Designing a nanobody against a Sphingobacterium DUF7674 protein

An isoleucine stood out from the helical binding site of this DUF7674 domain-containing protein from Sphingobacterium: a greasy, branched side chain with aspartates close by on either side. Every structure and binding effect described here was computed, and none was measured.

Target sequence: MKDQDLFIKELIQLFPSLKEEFLDEDYRDSMTFQIGRFKRFIQQAIAKNDLITFDVMVDFLTKNLPLVDKRVQNAIYLSFLGKLDFSKNPDFKKRLGLHLGEAYTNIENYNNSPRNNRGTE

Starting nanobody: QVQLQESGGGLVQPGGSLRLSCAASGFTFSDENMYWVRQAPEKGLEWVSTILAVGGTTYYKDSVKGRFTVSRDNAKNTLYLQMNSLKPEDAAQYYCATGLSSVPHPAYRGQGTQVTVSS

Numbering runs sequentially along each chain, not by an antibody scheme. At the start, the target's Ile52 lay against the nanobody's framework residues Val37 and Trp47, and the tryptophan also covered target Asp55, Val56 and Asp59. The binding loops CDR1 and CDR2 reached target Gln13, Leu14, Val56 and Phe60. Each variant below mutated the working design, meaning the best nanobody up to that point.

1. N33W+Y59K was predicted to be very harmful. In CDR1, Asn33 had hydrogen-bonded to the backbone of target Gln13, while CDR2's Tyr59 had rested on target Leu14 and Phe60. The variant had no reliable binding pose. Tryptophan may have been too bulky for the first role, and charged lysine a poor match for the second.

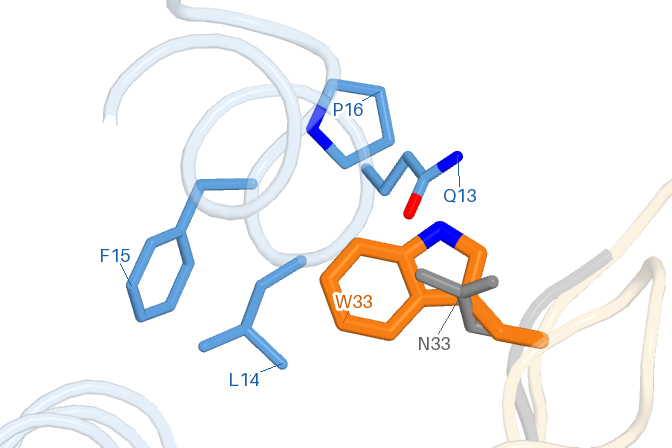
N33W laid onto the earlier pose, with the old side chain gray, the new one orange, and target Gln13, Leu14, Phe15 and Pro16 blue. The close-ups each come from a single predicted structure, whose polar contacts are dashed; some don't hold up in repeat predictions, and the text doesn't count them.

2. With T50E+Y59F+H105D, predicted binding was greatly reduced. Thr50 in CDR2 had grazed target Val56, and His105 in CDR3 had grazed target Asp50. The new contacts were uncertain, but one acid beside a hydrophobic valine and another beside an aspartate could both have been costly, obscuring any effect of losing Tyr59's hydroxyl.

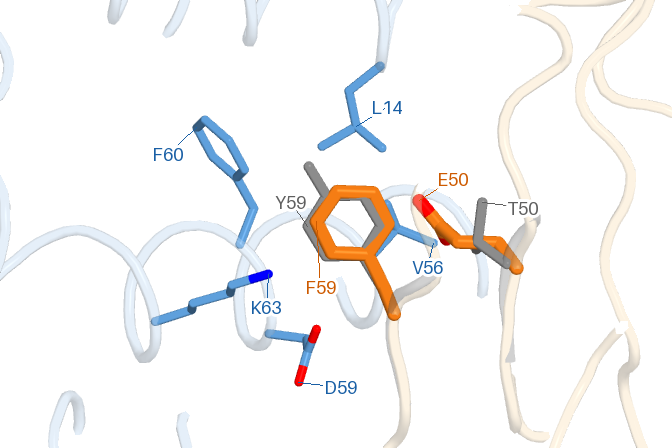
T50E+Y59F laid onto the earlier pose, near target Leu14, Val56 and Phe60.

3. N33D+V103Y reduced predicted binding, and the nanobody could not be placed with confidence. Aspartate resembles asparagine in shape but cannot donate a side-chain hydrogen bond, which may have broken the link to target Gln13. Val103 in CDR3 had no stable contact to lose.

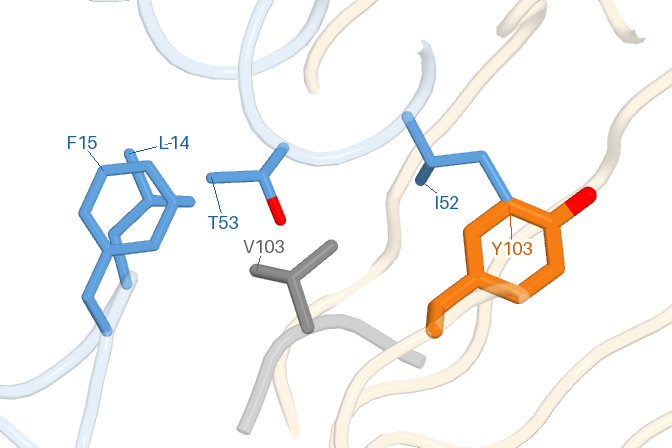
V103Y laid onto the earlier pose, with target Leu14, Phe15, Ile52 and Thr53.

4. Y35H+T50N+V103L was strongly harmful in the prediction. CDR1's Tyr35 had leaned on target Val56, with Thr50 at the edge of the same valine. No dependable pose emerged, perhaps because histidine and asparagine made the surface facing this hydrophobic residue too polar.

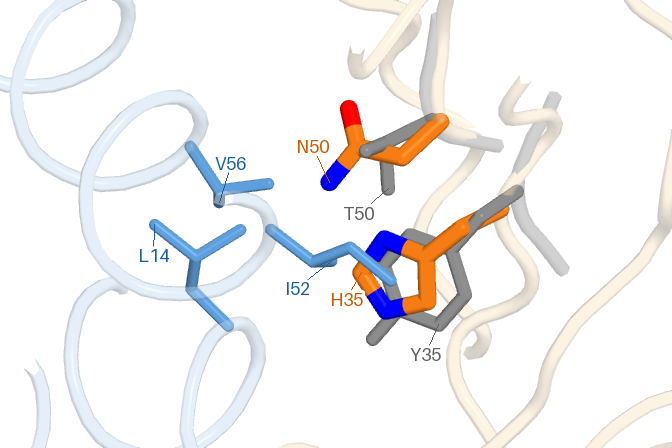
Y35H+T50N with target Leu14, Ile52 and Val56.

5. V54I+T58S+Y59I sharply reduced predicted binding. These CDR2 positions had met target Gln13, Lys63 (only lightly) and the Leu14/Phe60 pair, respectively. Trading a flat ring for a shorter, branched isoleucine was the biggest chemical change, though the unresolved pose left the cause open.

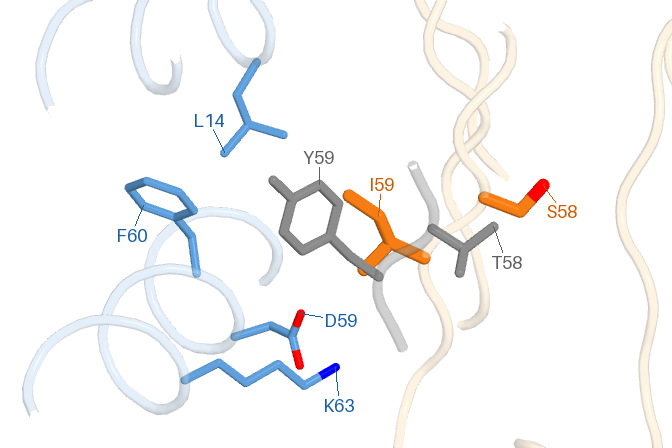
T58S+Y59I with target Leu14, Asp59, Phe60 and Lys63.

6. Y59W+S101H was predicted to be harmful. Tryptophan kept an aromatic side chain at position 59, but its larger rings may not have fitted against target Leu14 and Phe60. Ser101 in CDR3 had only brushed target Ser17, and neither replacement could be positioned reliably.

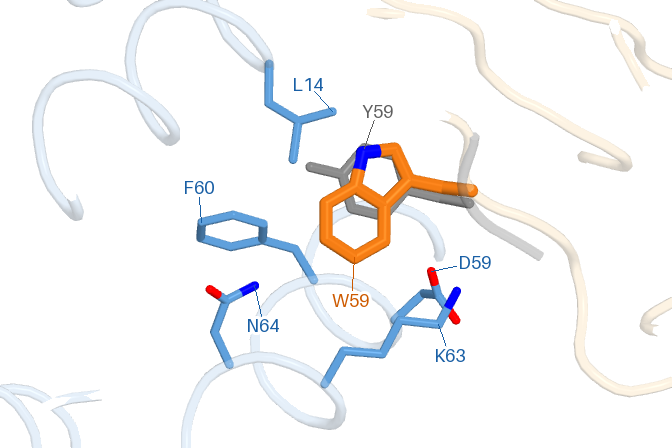
Y59W with target Leu14, Asp59, Phe60, Lys63 and Asn64.

7. After Y35R+P104R, predicted binding was much reduced. CDR3's Pro104 had skimmed target Asp50 and Ile52, and Tyr35 had covered target Val56. Arginine might seem suited to a site rich in aspartates, yet no convincing pose formed, possibly because the charges faced its hydrophobic residues instead.

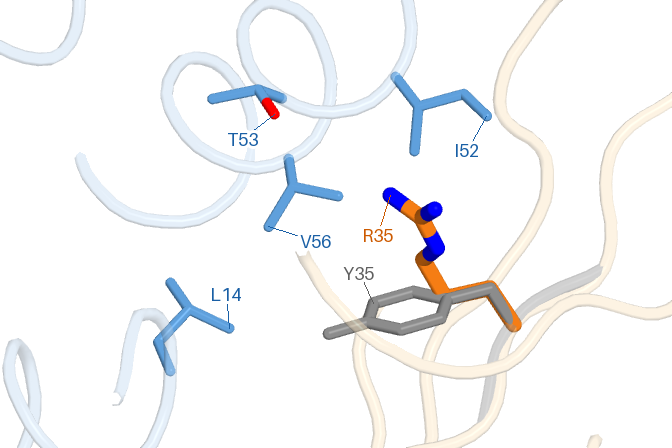
Y35R laid onto the earlier pose, near target Leu14, Ile52, Thr53 and Val56.

8. T50F+Y59E+V103T was computed to be very harmful, leaving the starting nanobody as the working design. The pose was again uncertain. Glutamate put a charge where Tyr59 had met target Leu14 and Phe60, and phenylalanine may have crowded the space beside target Val56.

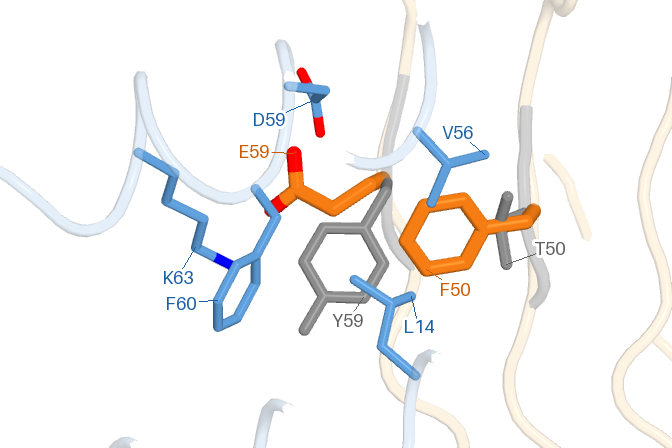
T50F+Y59E laid onto the earlier pose, near target Leu14, Val56 and Phe60.

9. G55N+H105Y improved predicted binding, and both mutations entered the working design. Where His105 had hardly reached target Asp50, Tyr105 lay against both Asp50 and Lys48, its larger ring plausibly offering more surface to the lysine's hydrocarbon stem. Asn55 in CDR2 made a faint contact with target Gln13 that glycine had lacked. The contacts pointed toward the tyrosine, but neither mutation was tried alone.

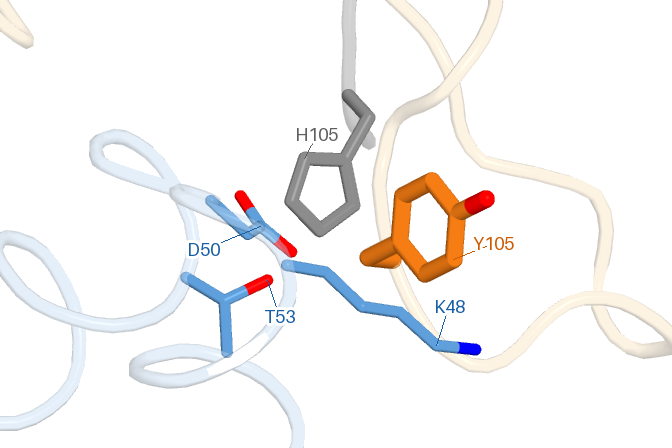
H105Y with the old binder laid onto the new pose, near target Lys48, Asp50 and Thr53.

10. N33T+T50N+V54W greatly reduced predicted binding. In the working design, Asn33 now hydrogen-bonded to the backbones of target Gln13 and Leu14, and Val54 sat against Gln13. Threonine may have been too short for those bonds, tryptophan too large, or asparagine too polar beside target Val56. There was no trustworthy pose to distinguish these explanations.

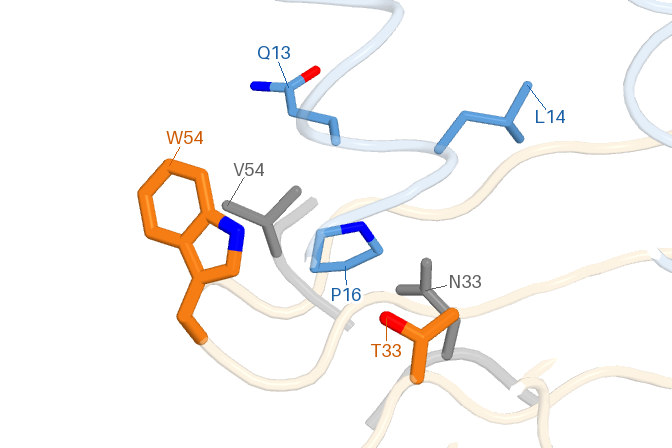
N33T+V54W with target Gln13, Leu14 and Pro16.

11. For N33I+Y35F+Y59S, the predicted harm was large, and no clear binding arrangement remained. Isoleucine could not make Asn33's hydrogen bonds, and serine lacked the ring that had rested on target Leu14. Phenylalanine could in principle have preserved Tyr35's packing against target Ile52 and Val56, but its own effect was hidden.

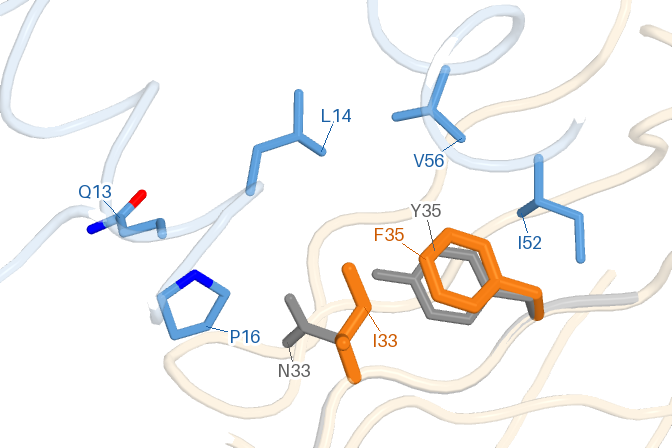
N33I+Y35F laid onto the earlier pose, near target Gln13, Leu14, Ile52 and Val56.

12. Y35A+N55D was predicted to be harmful. Ala35 lost the tyrosine's hold on target Ile52 and Val56, and the nanobody's new Asp55 lost the light touch on target Gln13. Elsewhere, Trp47 gained contact with target Ile52, and Tyr59 with target Asp59 and Lys63, but this apparently did not make up for the losses.

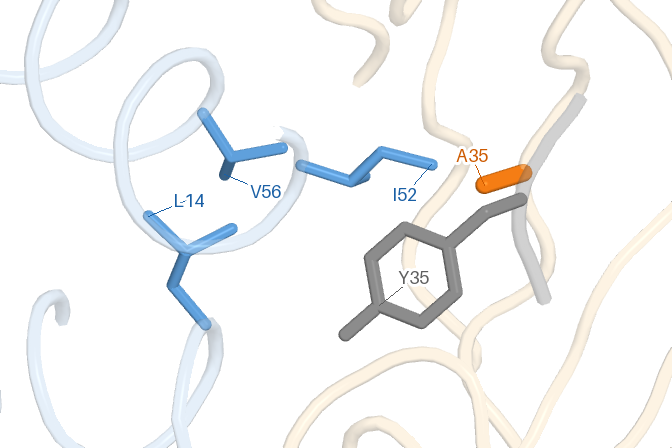
Y35A with target Leu14, Ile52 and Val56.

13. Y35L+Y59L left predicted binding severely reduced. The tyrosines had covered target Ile52, Val56 and Leu14, and with leucines in their place the pose became unreliable. Hydrophobic character alone seemed insufficient: at least one position probably needed tyrosine's reach, flat shape or hydroxyl.

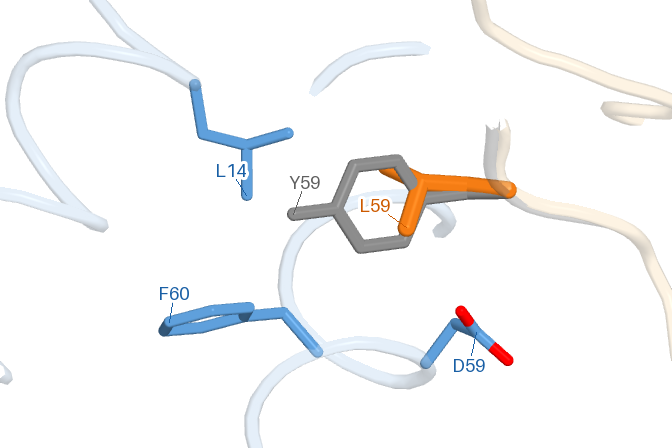
Y59L laid onto the earlier pose, near target Leu14, Asp59 and Phe60.

14. With G99Y+V103H+P106T, predicted binding was greatly improved, and all three CDR3 mutations were carried forward. Gly99 had made no lasting contact, whereas Tyr99 pressed against target Asp50 and Ile52 and hydrogen-bonded to Asp50 and Thr53, including the latter's backbone. A ring with a polar tip appeared well suited to this boundary between greasy and polar surface. His103 and Thr106 had no stable partners, giving up a slight touch on target Ser17 and packing against target Ile52, respectively. Meanwhile, Tyr105 left target Asp50 and gained Phe41, Gln44 and Ala45, so a rearranged loop may have shared the credit.

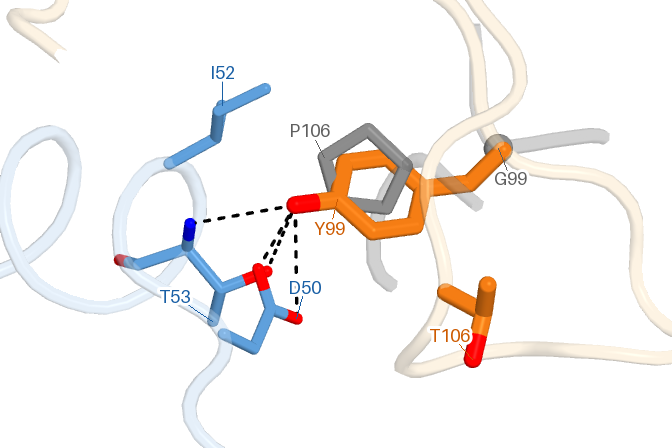
G99Y+P106T with target Asp50, Ile52 and Thr53.

15. T50V+A97Y left predicted binding essentially unchanged and was not kept. Val50 and CDR3's Tyr97 turned marginal contacts into packing against target Val56 and Ile52, respectively, and Trp47, Pro104 and Tyr105 also gained contacts. However, Tyr35 came away from target Val56, and framework Leu45 and Tyr60 lost their backbone hydrogen bonds to target Arg95 and Lys63. The gains and losses seemed to cancel.

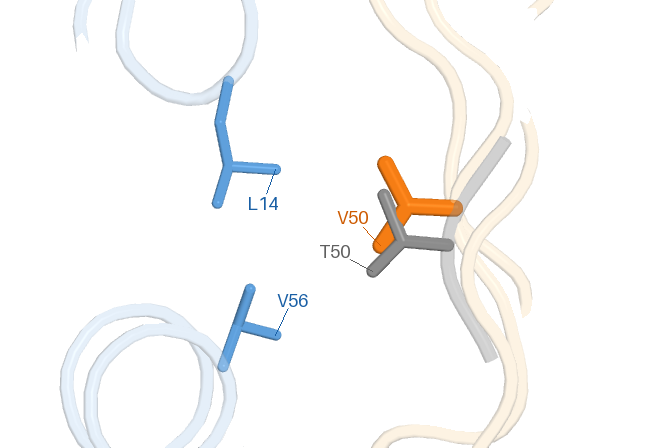
T50V with target Leu14 and Val56.

16. Y99L+P104Y was predicted to be highly harmful and gave no settled pose. Leucine lacked the hydroxyl for hydrogen bonding to target Asp50 and Thr53. Pro104 had only skirted target Ser17 and Asp50, but replacing its rigid ring could also have altered the shape of CDR3.

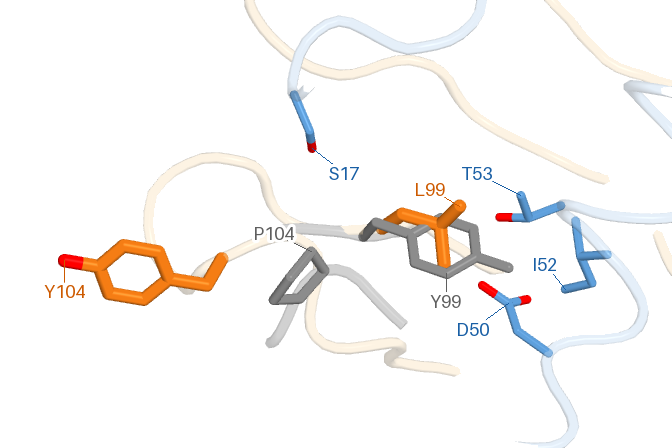
Y99L+P104Y laid onto the earlier pose, near target Ser17, Asp50, Ile52 and Thr53.

The best design overall was variant 14, carrying G55N+G99Y+V103H+H105Y+P106T relative to the start. Its predicted binding was far better than the starting nanobody's, and its interface was modelled with confidence.

Final nanobody: QVQLQESGGGLVQPGGSLRLSCAASGFTFSDENMYWVRQAPEKGLEWVSTILAVNGTTYYKDSVKGRFTVSRDNAKNTLYLQMNSLKPEDAAQYYCATYLSSHPYTAYRGQGTQVTVSS

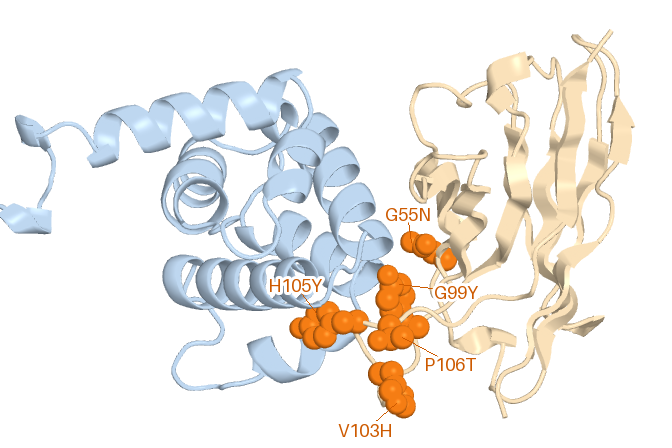
The final complex, with the target pale blue, the nanobody pale orange and the side chains that differ from the start shown as orange spheres.

The predictions favored a binder that covered the target's Ile52 and Val56 with aromatic and hydrophobic side chains, here Tyr35, Val37 and Trp47. At the target's Gln13 and Leu14, they favored a compact hydrogen-bonding residue, Asn33, supported by packing from Leu52, Val54 and Tyr59. In CDR3, the preferred design had Tyr99 combining packing and hydrogen bonds around target Asp50, Ile52 and Thr53, with Tyr105 lying along the target helix from Phe41 to Lys48.

The changes to avoid were replacements of the nanobody's Asn33, Tyr35, Tyr59 or Tyr99, and charged, more polar or bulky residues at its position 50, where threonine or valine was tolerated. Every variant containing such a change had reduced predicted binding, although each carried several mutations, so these preferences for single positions remained inferences.